# Mutations across a minibinder interface with UPF0235 protein G4N95_07930

The target was UPF0235 protein G4N95_07930 from Anaerolineae bacterium.

Target sequence: MIRKKHPFTKGEKGAALAIRLIPRASKNEIVKVMDDGTVRIRITAPPVEGKANRALIKYLSKILDVSQSKIEIVAGKKSKNKLISIIGLNSRTVQKMILDKISRDSS

Starting binder, an 81-residue minibinder: QEQEEELRRMIEEFMKEFKEKAEKFKEMAKQSKDPEERRRLRRRSEFFRRMYERLEKALKEGEIHMQDQQNVHVFDFDPFQ

This is the structural model for those sequences.
Amino acid sequence: MIRKKHPFTKGEKGAALAIRLIPRASKNEIVKVMDDGTVRIRITAPPVEGKANRALIKYLSKILDVSQSKIEIVAGKKSKNKLISIIGLNSRTVQKMILDKISRDSS
Amino acid sequence: QEQEEELRRMIEEFMKEFKEKAEKFKEMAKQSKDPEERRRLRRRSEFFRRMYERLEKALKEGEIHMQDQQNVHVFDFDPFQ
């Protein structure tokens, strides 16, 4: 609780990631980077009552190894196209982790 | 092209959401009677305003464009600036 506003949060980096969500999929997966640079992500949860959005945050928390509290859908909550904020990682790290996940799953 | 226009439209839709949220949280802060809640709501308003500016900068500087297969649209931002 008290750590929600830690003294060293100044200087903490954030990254904003553009994704396209596919709900009701057969499995959770990061499919590919599309031609427009958005990341296609499949989530098994249905797109009702925020279930797909909560599952997306949980999945990204696992993939990026950050707390769910550091991940927020900051735009596009009701859209397939979403912008996700991730506190604690920079853009290069997020990109590397996404591309590594796609590569591991393709092999 | 159509794909470039769709990408730009997507980003502009995000920017519109940010502007709306910044205004909403600013108004909520004006109506709150709790000083701690007012400060929190003002910070949320400022967060969305800064997100708007970050995307606006990315559009202006050509950071947002059709990409080859290996490049992800992911942008740095400072959540506390």
């Amino acid at each position: 609780m008290i750590r929600k506003k830690h003294p060293f949060t100044k200087g903490e980096k954030g990254a904003a990631l553009a994704i396209r969500l596919i709900p009701r999929a057969s499995k959770n997966e990061i499919v590919k980077v599309m031609d427009d640079g958005t990341v296609r992500i499949r989530i098994t949860a249905p797109p009702v009552e925020g279930k797909a959005n909560r599952a997306l945050i949980k999945y990204l928390s696992k993939i990026l190894d950050v707390s769910q509290s550091k991940i927020e859908i900051v735009a596009g909550k009701k859209s397939k196209n979403k912008l996700i904020s991730i506190i604690g990682l920079n853009s290069r790290t997020v990109q590397k982790m996404i591309l590594d996940k796609i590569s591991r799953d393709s092999s | 092209q159509e794909q470039e226009e769709e990408l730009r439209r997507m980003i502009e839709e995000f920017m519109k959401e940010f502007k709306e949220k910044a205004e909403k949280f600013k108004e909520m802060a004006k109506q709150s009677k709790d000083p701690e809640e007012r400060r929190r709501l003002r910070r949320r308003s400022e967060f969305f305003r800064r997100m708007y500016e970050r995307l606006e900068k990315a559009l202006k500087e050509g950071e947002i464009h059709m990409q080859d297969q290996q490049n992800v649209h992911v942008f740095d931002f400072d959540p506390f600036q």

Every structure, contact and binding effect described here was computed; none was measured in a laboratory.

## Helix 1 against target N81, K82 and L83

With F14Y in place, the binder was predicted to fall far below the reference, meaning the best design so far, here the starting binder. Position 14 lies on the binder's helix 1. F14 had packed against target A75, N81, K82 and L83. Y14 kept only A75 and L83, while its side chain gained a hydrogen bond to the backbone of N81. Elsewhere, binder M10 lost its packing on target T38, and the H73 side chain lost its hydrogen bond to the D36 backbone, though H73 now packed on A18. The new polar contact probably did not repay the packing lost around the ring. The reference was unchanged.

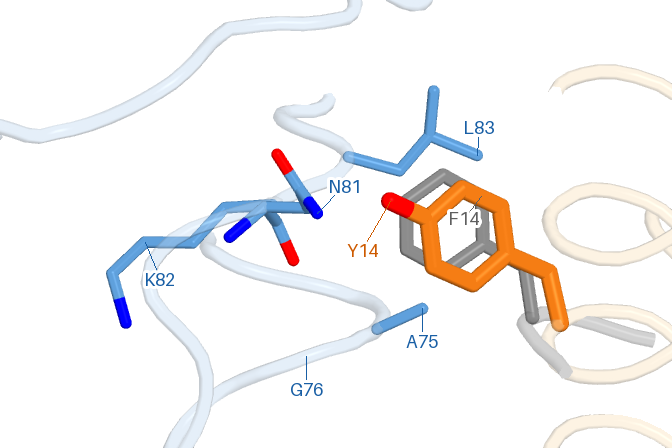
Close-up of F14Y, with the old side chain in gray, the new one in orange and target residues A75, G76, N81, K82 and L83 in blue. Throughout, dashed lines are the polar contacts of just the one model drawn; only those that persist from model to model count as bonds in the text.

The next mutant combined F14V on helix 1 with H65F and Q69S in the loop that follows helix 2. Together they were predicted to hurt binding severely, and the model could not place the mutant on the target with confidence, so no new contacts can be described. In the reference, F14 filled the patch formed by A75, N81, K82 and L83, whereas H65 only grazed target D36 and Q69 had no steady contact. Valine's much smaller side chain may have left that patch underfilled, but the three mutations were not separated. The reference stayed as it was.

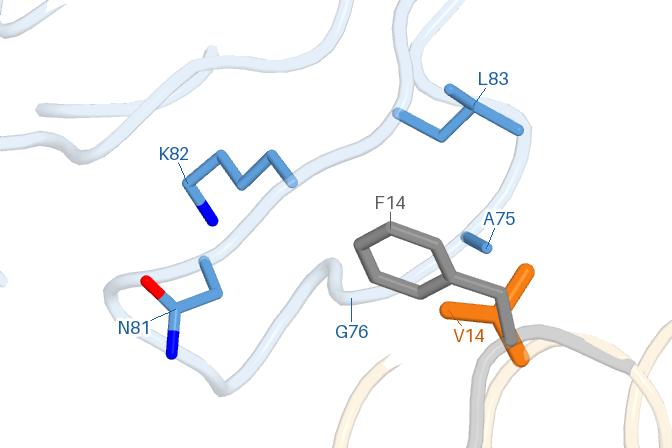
Close-up of F14V, with target residues A75, G76, N81, K82 and L83.

F14W, V72I and P79V were then introduced together: predicted binding improved over the reference. On helix 1, W14 held all four of F14's packing contacts, added target A18, and formed a side-chain hydrogen bond to the N81 backbone. In the loop before the binder's strand, I72 still packed on V33, V39, Q95 and L99 and reached I98 as well, although the backbone hydrogen bond that V72 had made to Q95 was gone. Beyond the strand, P79 had packed on K13 and I87; V79 packed on E12 and I87 and paired backbone to backbone with E12. The larger side chains at 14 and 72 plausibly covered more apolar surface, but the gain cannot be divided among the three. This mutant became the new reference.

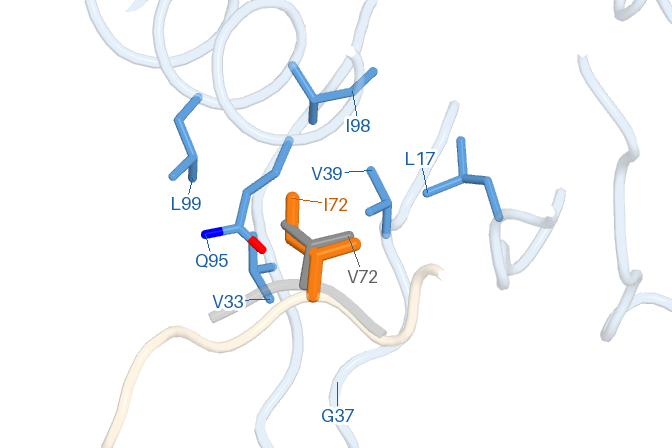
Close-up of V72I, with target residues L17, V33, G37, V39, Q95, I98 and L99.

## Helix 1 and helix 2 over target V74

The binder with F18L should bind the target more avidly than the reference, according to the model. Position 18 is one turn along helix 1 from W14. F18 had packed on target V74, A75 and L83; L18 kept V74 and A75 but gave up L83. At the same time M51, on the binder's helix 2, began to pack on target V74 and S85. The smaller leucine may have made room for M51, so that two modest apolar side chains shared a surface previously covered by one large ring. F18L was carried forward into the reference.

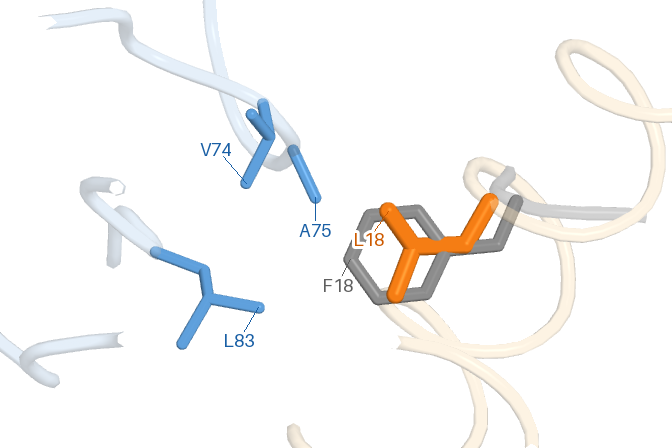
Close-up of F18L, with target residues V74, A75 and L83.

## The loop and strand beside target A16 to G37

When M66E, Q70N and H73L were introduced together, modelled binding held about steady. All three positions lie in the loop leading into the binder's strand. M66 had packed on target D35 and D36, and E66 had no steady contact. Q70 had only brushed Q95 and L99, and N70 lost even that. H73 had paired backbone to backbone with A18 and G37, packed on G37, and used its side chain to hydrogen-bond the D36 backbone; L73 kept the pairing, lost the side-chain bond and packed on A18 as well as G37. Two contacts elsewhere also disappeared: M51 with S85, and the backbone pairing of Q67 with D35. The surviving pairing at position 73 may have helped to hold the complex together. The reference was retained.

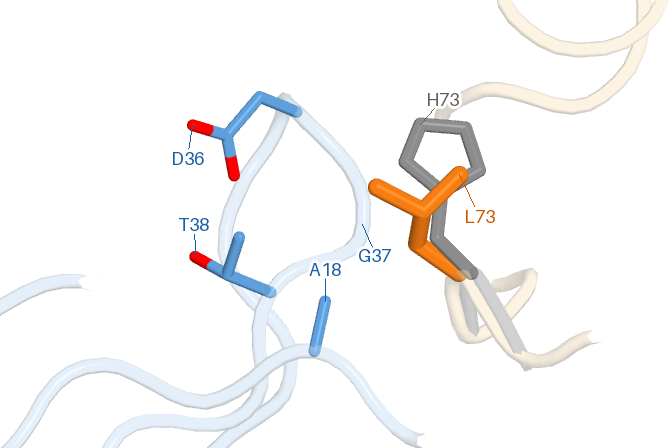
Close-up of H73L, with target residues A18, D36, G37 and T38.

For F75H, on the binder's strand, the predicted affinity declined from the reference. Both F75 and H75 paired backbone to backbone with target A16, and neither side chain packed steadily on the target. Around them, Q67 lost its backbone pairing with D35 and the H73 side chain lost its bond to the D36 backbone, while Q3 gained packing on D35 and H73 on A18. The listed contacts do not settle the cause; one possibility is that the position favors an apolar ring over a more polar one. F75 was kept.

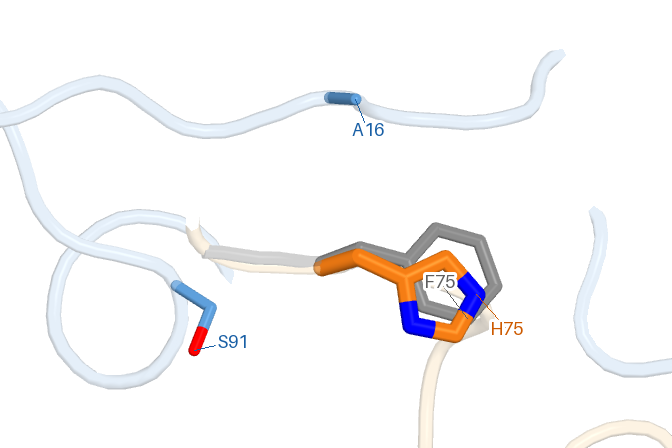
Close-up of F75H, with target residues A16 and S91.

## Outer helix 2 and the face of helix 1

With R40Y in place, the binder was predicted to underperform the reference. R40, on helix 2, had no steady contact with the target, whereas Y40 packed on target H6. F75 also gained packing on A16. Against this, L7 lost D36, M51 lost S85, and Q67 lost its backbone pairing with D35. The new aromatic contact with H6 evidently did not make up for the rest in the model, though why the other contacts shifted is not clear. The reference remained in place.

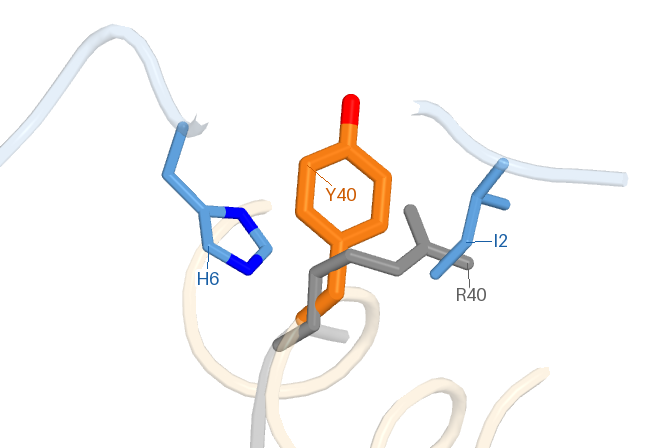
Close-up of R40Y, with target residues I2 and H6.

The following mutant carried M10Q, W14V and E17N, all on helix 1. The combination was predicted to hurt binding badly, and again the binder could not be positioned reliably. In the reference, M10 packed on target T38 and N81. W14 packed on A18, A75, N81, K82 and L83 and hydrogen-bonded the N81 backbone through its side chain. E17 packed on A75, with its side chain bonded to the G76 backbone. Cutting tryptophan down to valine removed the most bulk and is a plausible contributor, but the mutations at 10 and 17 may have mattered too. None was carried forward.

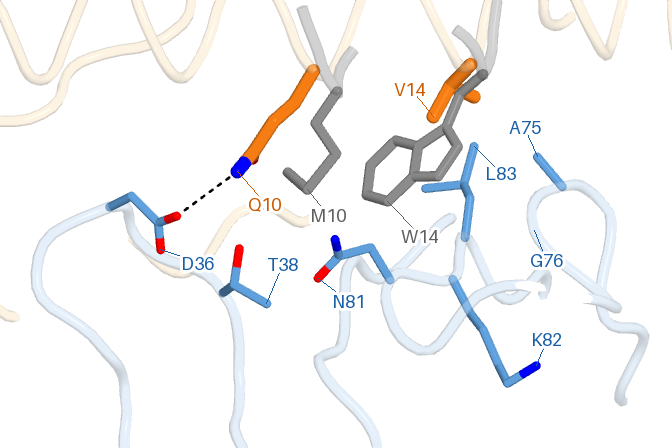
Close-up of W14V and M10Q, with target residues D36, T38, A75, G76, N81, K82 and L83.

## From the C-terminal tail back to the strand

F80Y changed the residue next to the binder's C-terminus: predicted binding stayed about level with the reference. F80 only skimmed target G11, and Y80 made similarly light contact with T9, K10, G11 and E12. Since neither ring was firmly packed, the added hydroxyl probably had little to gain or lose here. The reference kept its phenylalanine.

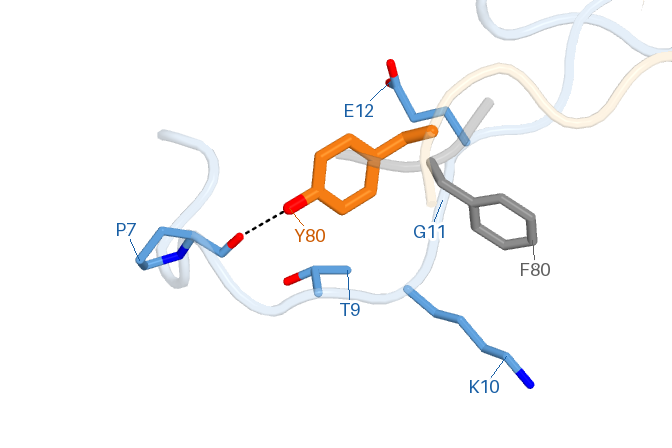
Close-up of F80Y, with target residues P7, T9, K10, G11 and E12.

The binder with L7E, K21R and D78S should bind the target less avidly than the reference, by the model's estimate. L7, near the start of helix 1, had packed on target D36, while E7 merely grazed it. K21, farther along the helix, had used its side chain to bond the V74 backbone; R21 bonded the backbones of both I73 and V74 and formed a salt bridge with E72. D78, at the end of the binder's strand, had a salt bridge with K13, which S78 replaced with faint contact at E12. Elsewhere Q3 gained D35, H73 gained A18 and F75 gained A16, while M51 lost S85 and Q67 its pairing with D35. Placing a negative charge near D36 and removing one opposite K13 are both plausible costs, but the trio does not show which mattered. The reference stood.

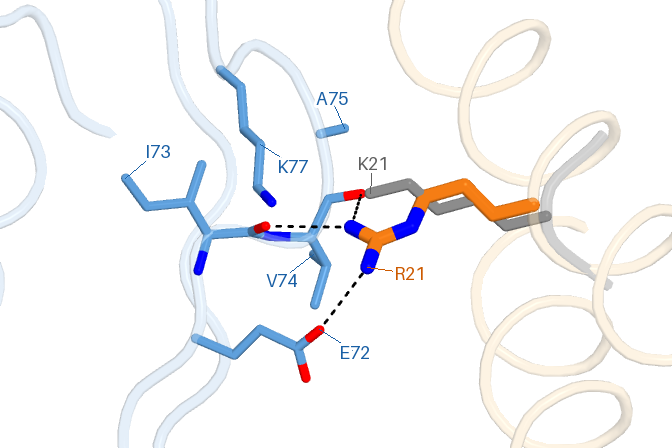
Close-up of K21R, with target residues E72, I73, V74, A75 and K77.

When Q70F was introduced into the loop before the binder's strand, the model gave looser binding. Q70 had lightly touched target Q95 and L99; F70 packed properly on L99. F75 also gained A16, but L7 lost D36, M51 lost S85, and Q67 lost its backbone pairing with D35. The local gain therefore does not explain the decline, although a bulky ring may simply fit this loop poorly. Q70 was retained.

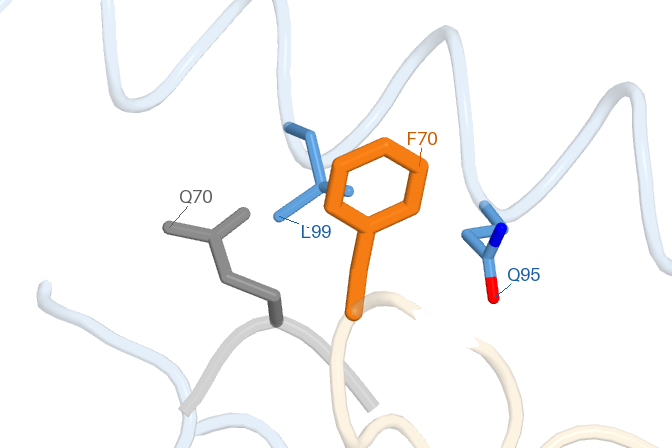
Close-up of Q70F, with target residues Q95 and L99.

For F75R, the predicted affinity again declined from the reference. R75 preserved the backbone pairing with target A16, just as H75 had. H73 gained packing on A18, but M66 lost both D35 and D36, and Q67 lost its pairing with D35. Histidine and arginine are both more polar than phenylalanine, which fits the idea that this strand position needs an apolar side chain even though the ring made no steady target contact. The reference was unchanged.

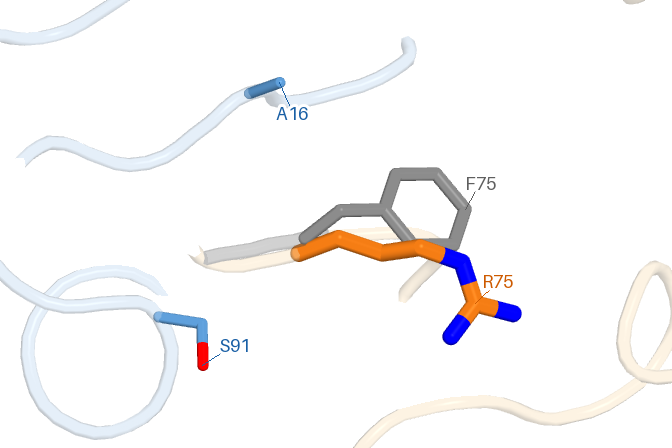
Close-up of F75R, with target residues A16 and S91.

## Helix 2 and the loops flanking the strand

With M51I in place, the binder was predicted to outperform the reference. Position 51 is on helix 2, facing the target's strands. M51 had packed on target V74 and S85; I51 kept only V74. The contact list therefore does not account for the improvement. What can be said is that isoleucine remained apolar, as suits a valine neighbor. M51I joined the reference.

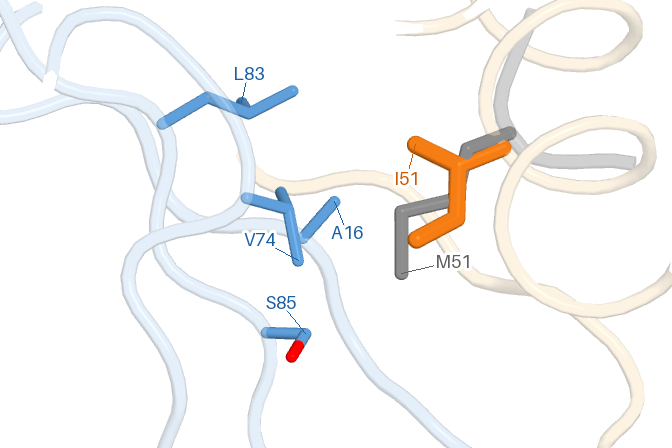
Close-up of M51I, with target residues A16, V74, L83 and S85.

R40Y was then tried on this new background, and it was not predicted to change binding appreciably. Neither R40 nor Y40 made steady contact with the target, and the earlier packing on H6 did not reappear. With the side chain away from the interface, its size and charge probably had little direct influence. The effect of this mutation thus depended on the background, and the reference kept R40.

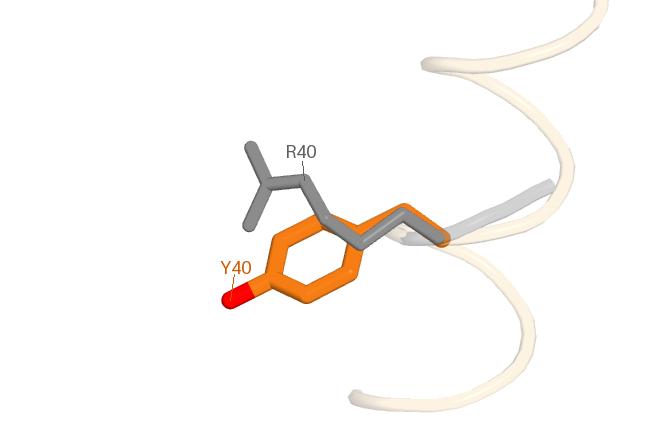
Close-up of R40Y, where no target residue is close enough to be drawn.

H73L was next tested alone: predicted binding held about steady against the reference. L73 again paired backbone to backbone with target A18 and G37 and packed on both. The histidine side chain's bond to the D36 backbone was lost. Added apolar packing on A18 may have offset that lost polar contact. H73 stayed in the reference.

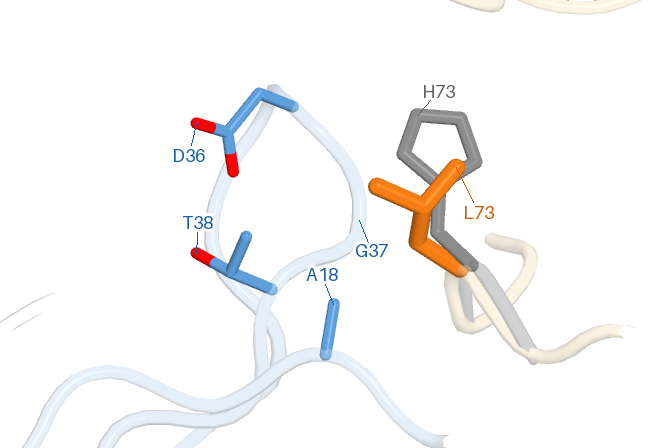
Close-up of H73L, with target residues A18, D36, G37 and T38.

The binder with L7F, I51K and V79I should bind the target far less avidly than the reference, and its placement was too uncertain for contacts to be read. In the reference, L7 packed on target D36 and I51 on V74, while V79 packed on E12 and I87 and paired with the E12 backbone. A charged lysine facing apolar V74 is a reasonable suspect, but the changes at 7 and 79 cannot be excluded. The reference was kept.

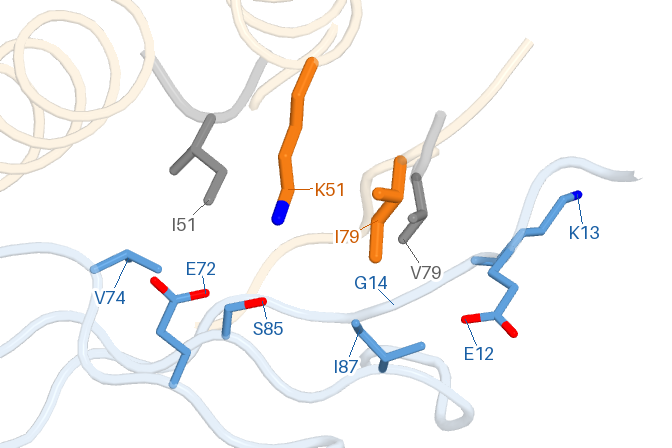
Close-up of V79I and I51K, with target residues E12, K13, G14, E72, V74, S85 and I87.

When I64A was introduced into the loop after helix 2, modelled binding became looser. Neither I64 nor A64 touched the target steadily. Nevertheless, F47 lost its packing on I87, and M66 lost D35 and D36. The smaller alanine may have weakened local support for those neighbors, an indirect effect that the contacts suggest but do not establish. I64 was retained.

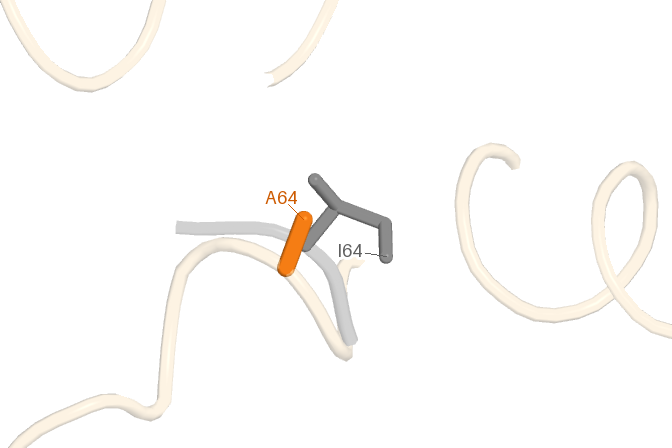
Close-up of I64A, where no target residue is close enough to be drawn.

## The resulting complex

The best design overall was the mutant that added M51I to the earlier changes. It differs from the starting binder by F14W, F18L, M51I, V72I and P79V, and was predicted to bind far better, with a confidently modelled interface.

Final binder: QEQEEELRRMIEEWMKELKEKAEKFKEMAKQSKDPEERRRLRRRSEFFRRIYERLEKALKEGEIHMQDQQNIHVFDFDVFQ

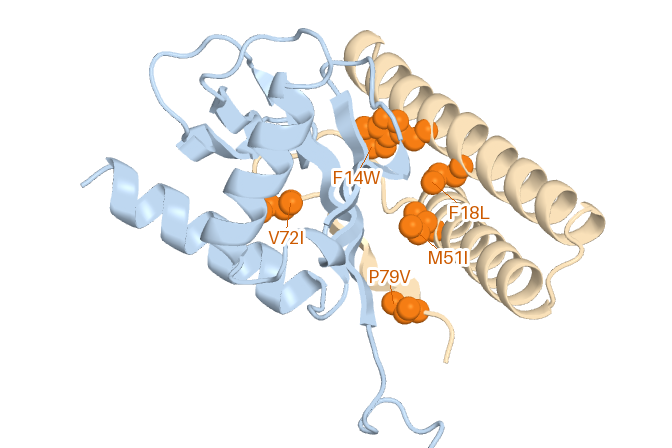
The whole final complex, with the target in pale blue, the binder in pale orange and the side chains that differ from the start as orange spheres.

## What this target wants from a binder

The predictions favor a broad apolar side chain at position 14, set against target A18, A75, N81, K82 and L83. Tryptophan appeared in an improved combination, tyrosine alone was much worse, and valine appeared in two combinations that could not be placed confidently. Around target V74, they favor modest apolar side chains: leucine at 18 and isoleucine at 51. Lysine at 51 is best avoided, although it was tried only alongside other changes.

In the loop, isoleucine at 72 suits the apolar pocket of V33, V39, I98 and L99, with the caution that it arrived with two other mutations. At 73, backbone pairing with A18 and G37 appears to matter more than the choice between histidine and leucine. Phenylalanine at 70 is disfavored. On the strand, position 75 should remain phenylalanine rather than become histidine or arginine, while its backbone pairs with A16. Valine at 79 adds pairing with E12, but its separate contribution is unknown.

Polar contacts belong at the rim: E17 with the G76 backbone, K21 with the V74 backbone, R44 with E72, and D76 with S91. None of these was tested on its own, so they are features to preserve rather than proven requirements. Near D35 and D36, added negative charge looks unpromising, but the evidence is mixed: glutamate at 7 came in a weaker combination, and glutamate at 66 in a neutral one.

Finally, a residue without target contact is not necessarily free to change. I64 seems worth keeping, position 80 tolerated tyrosine, and position 40 tolerated it only in the later background.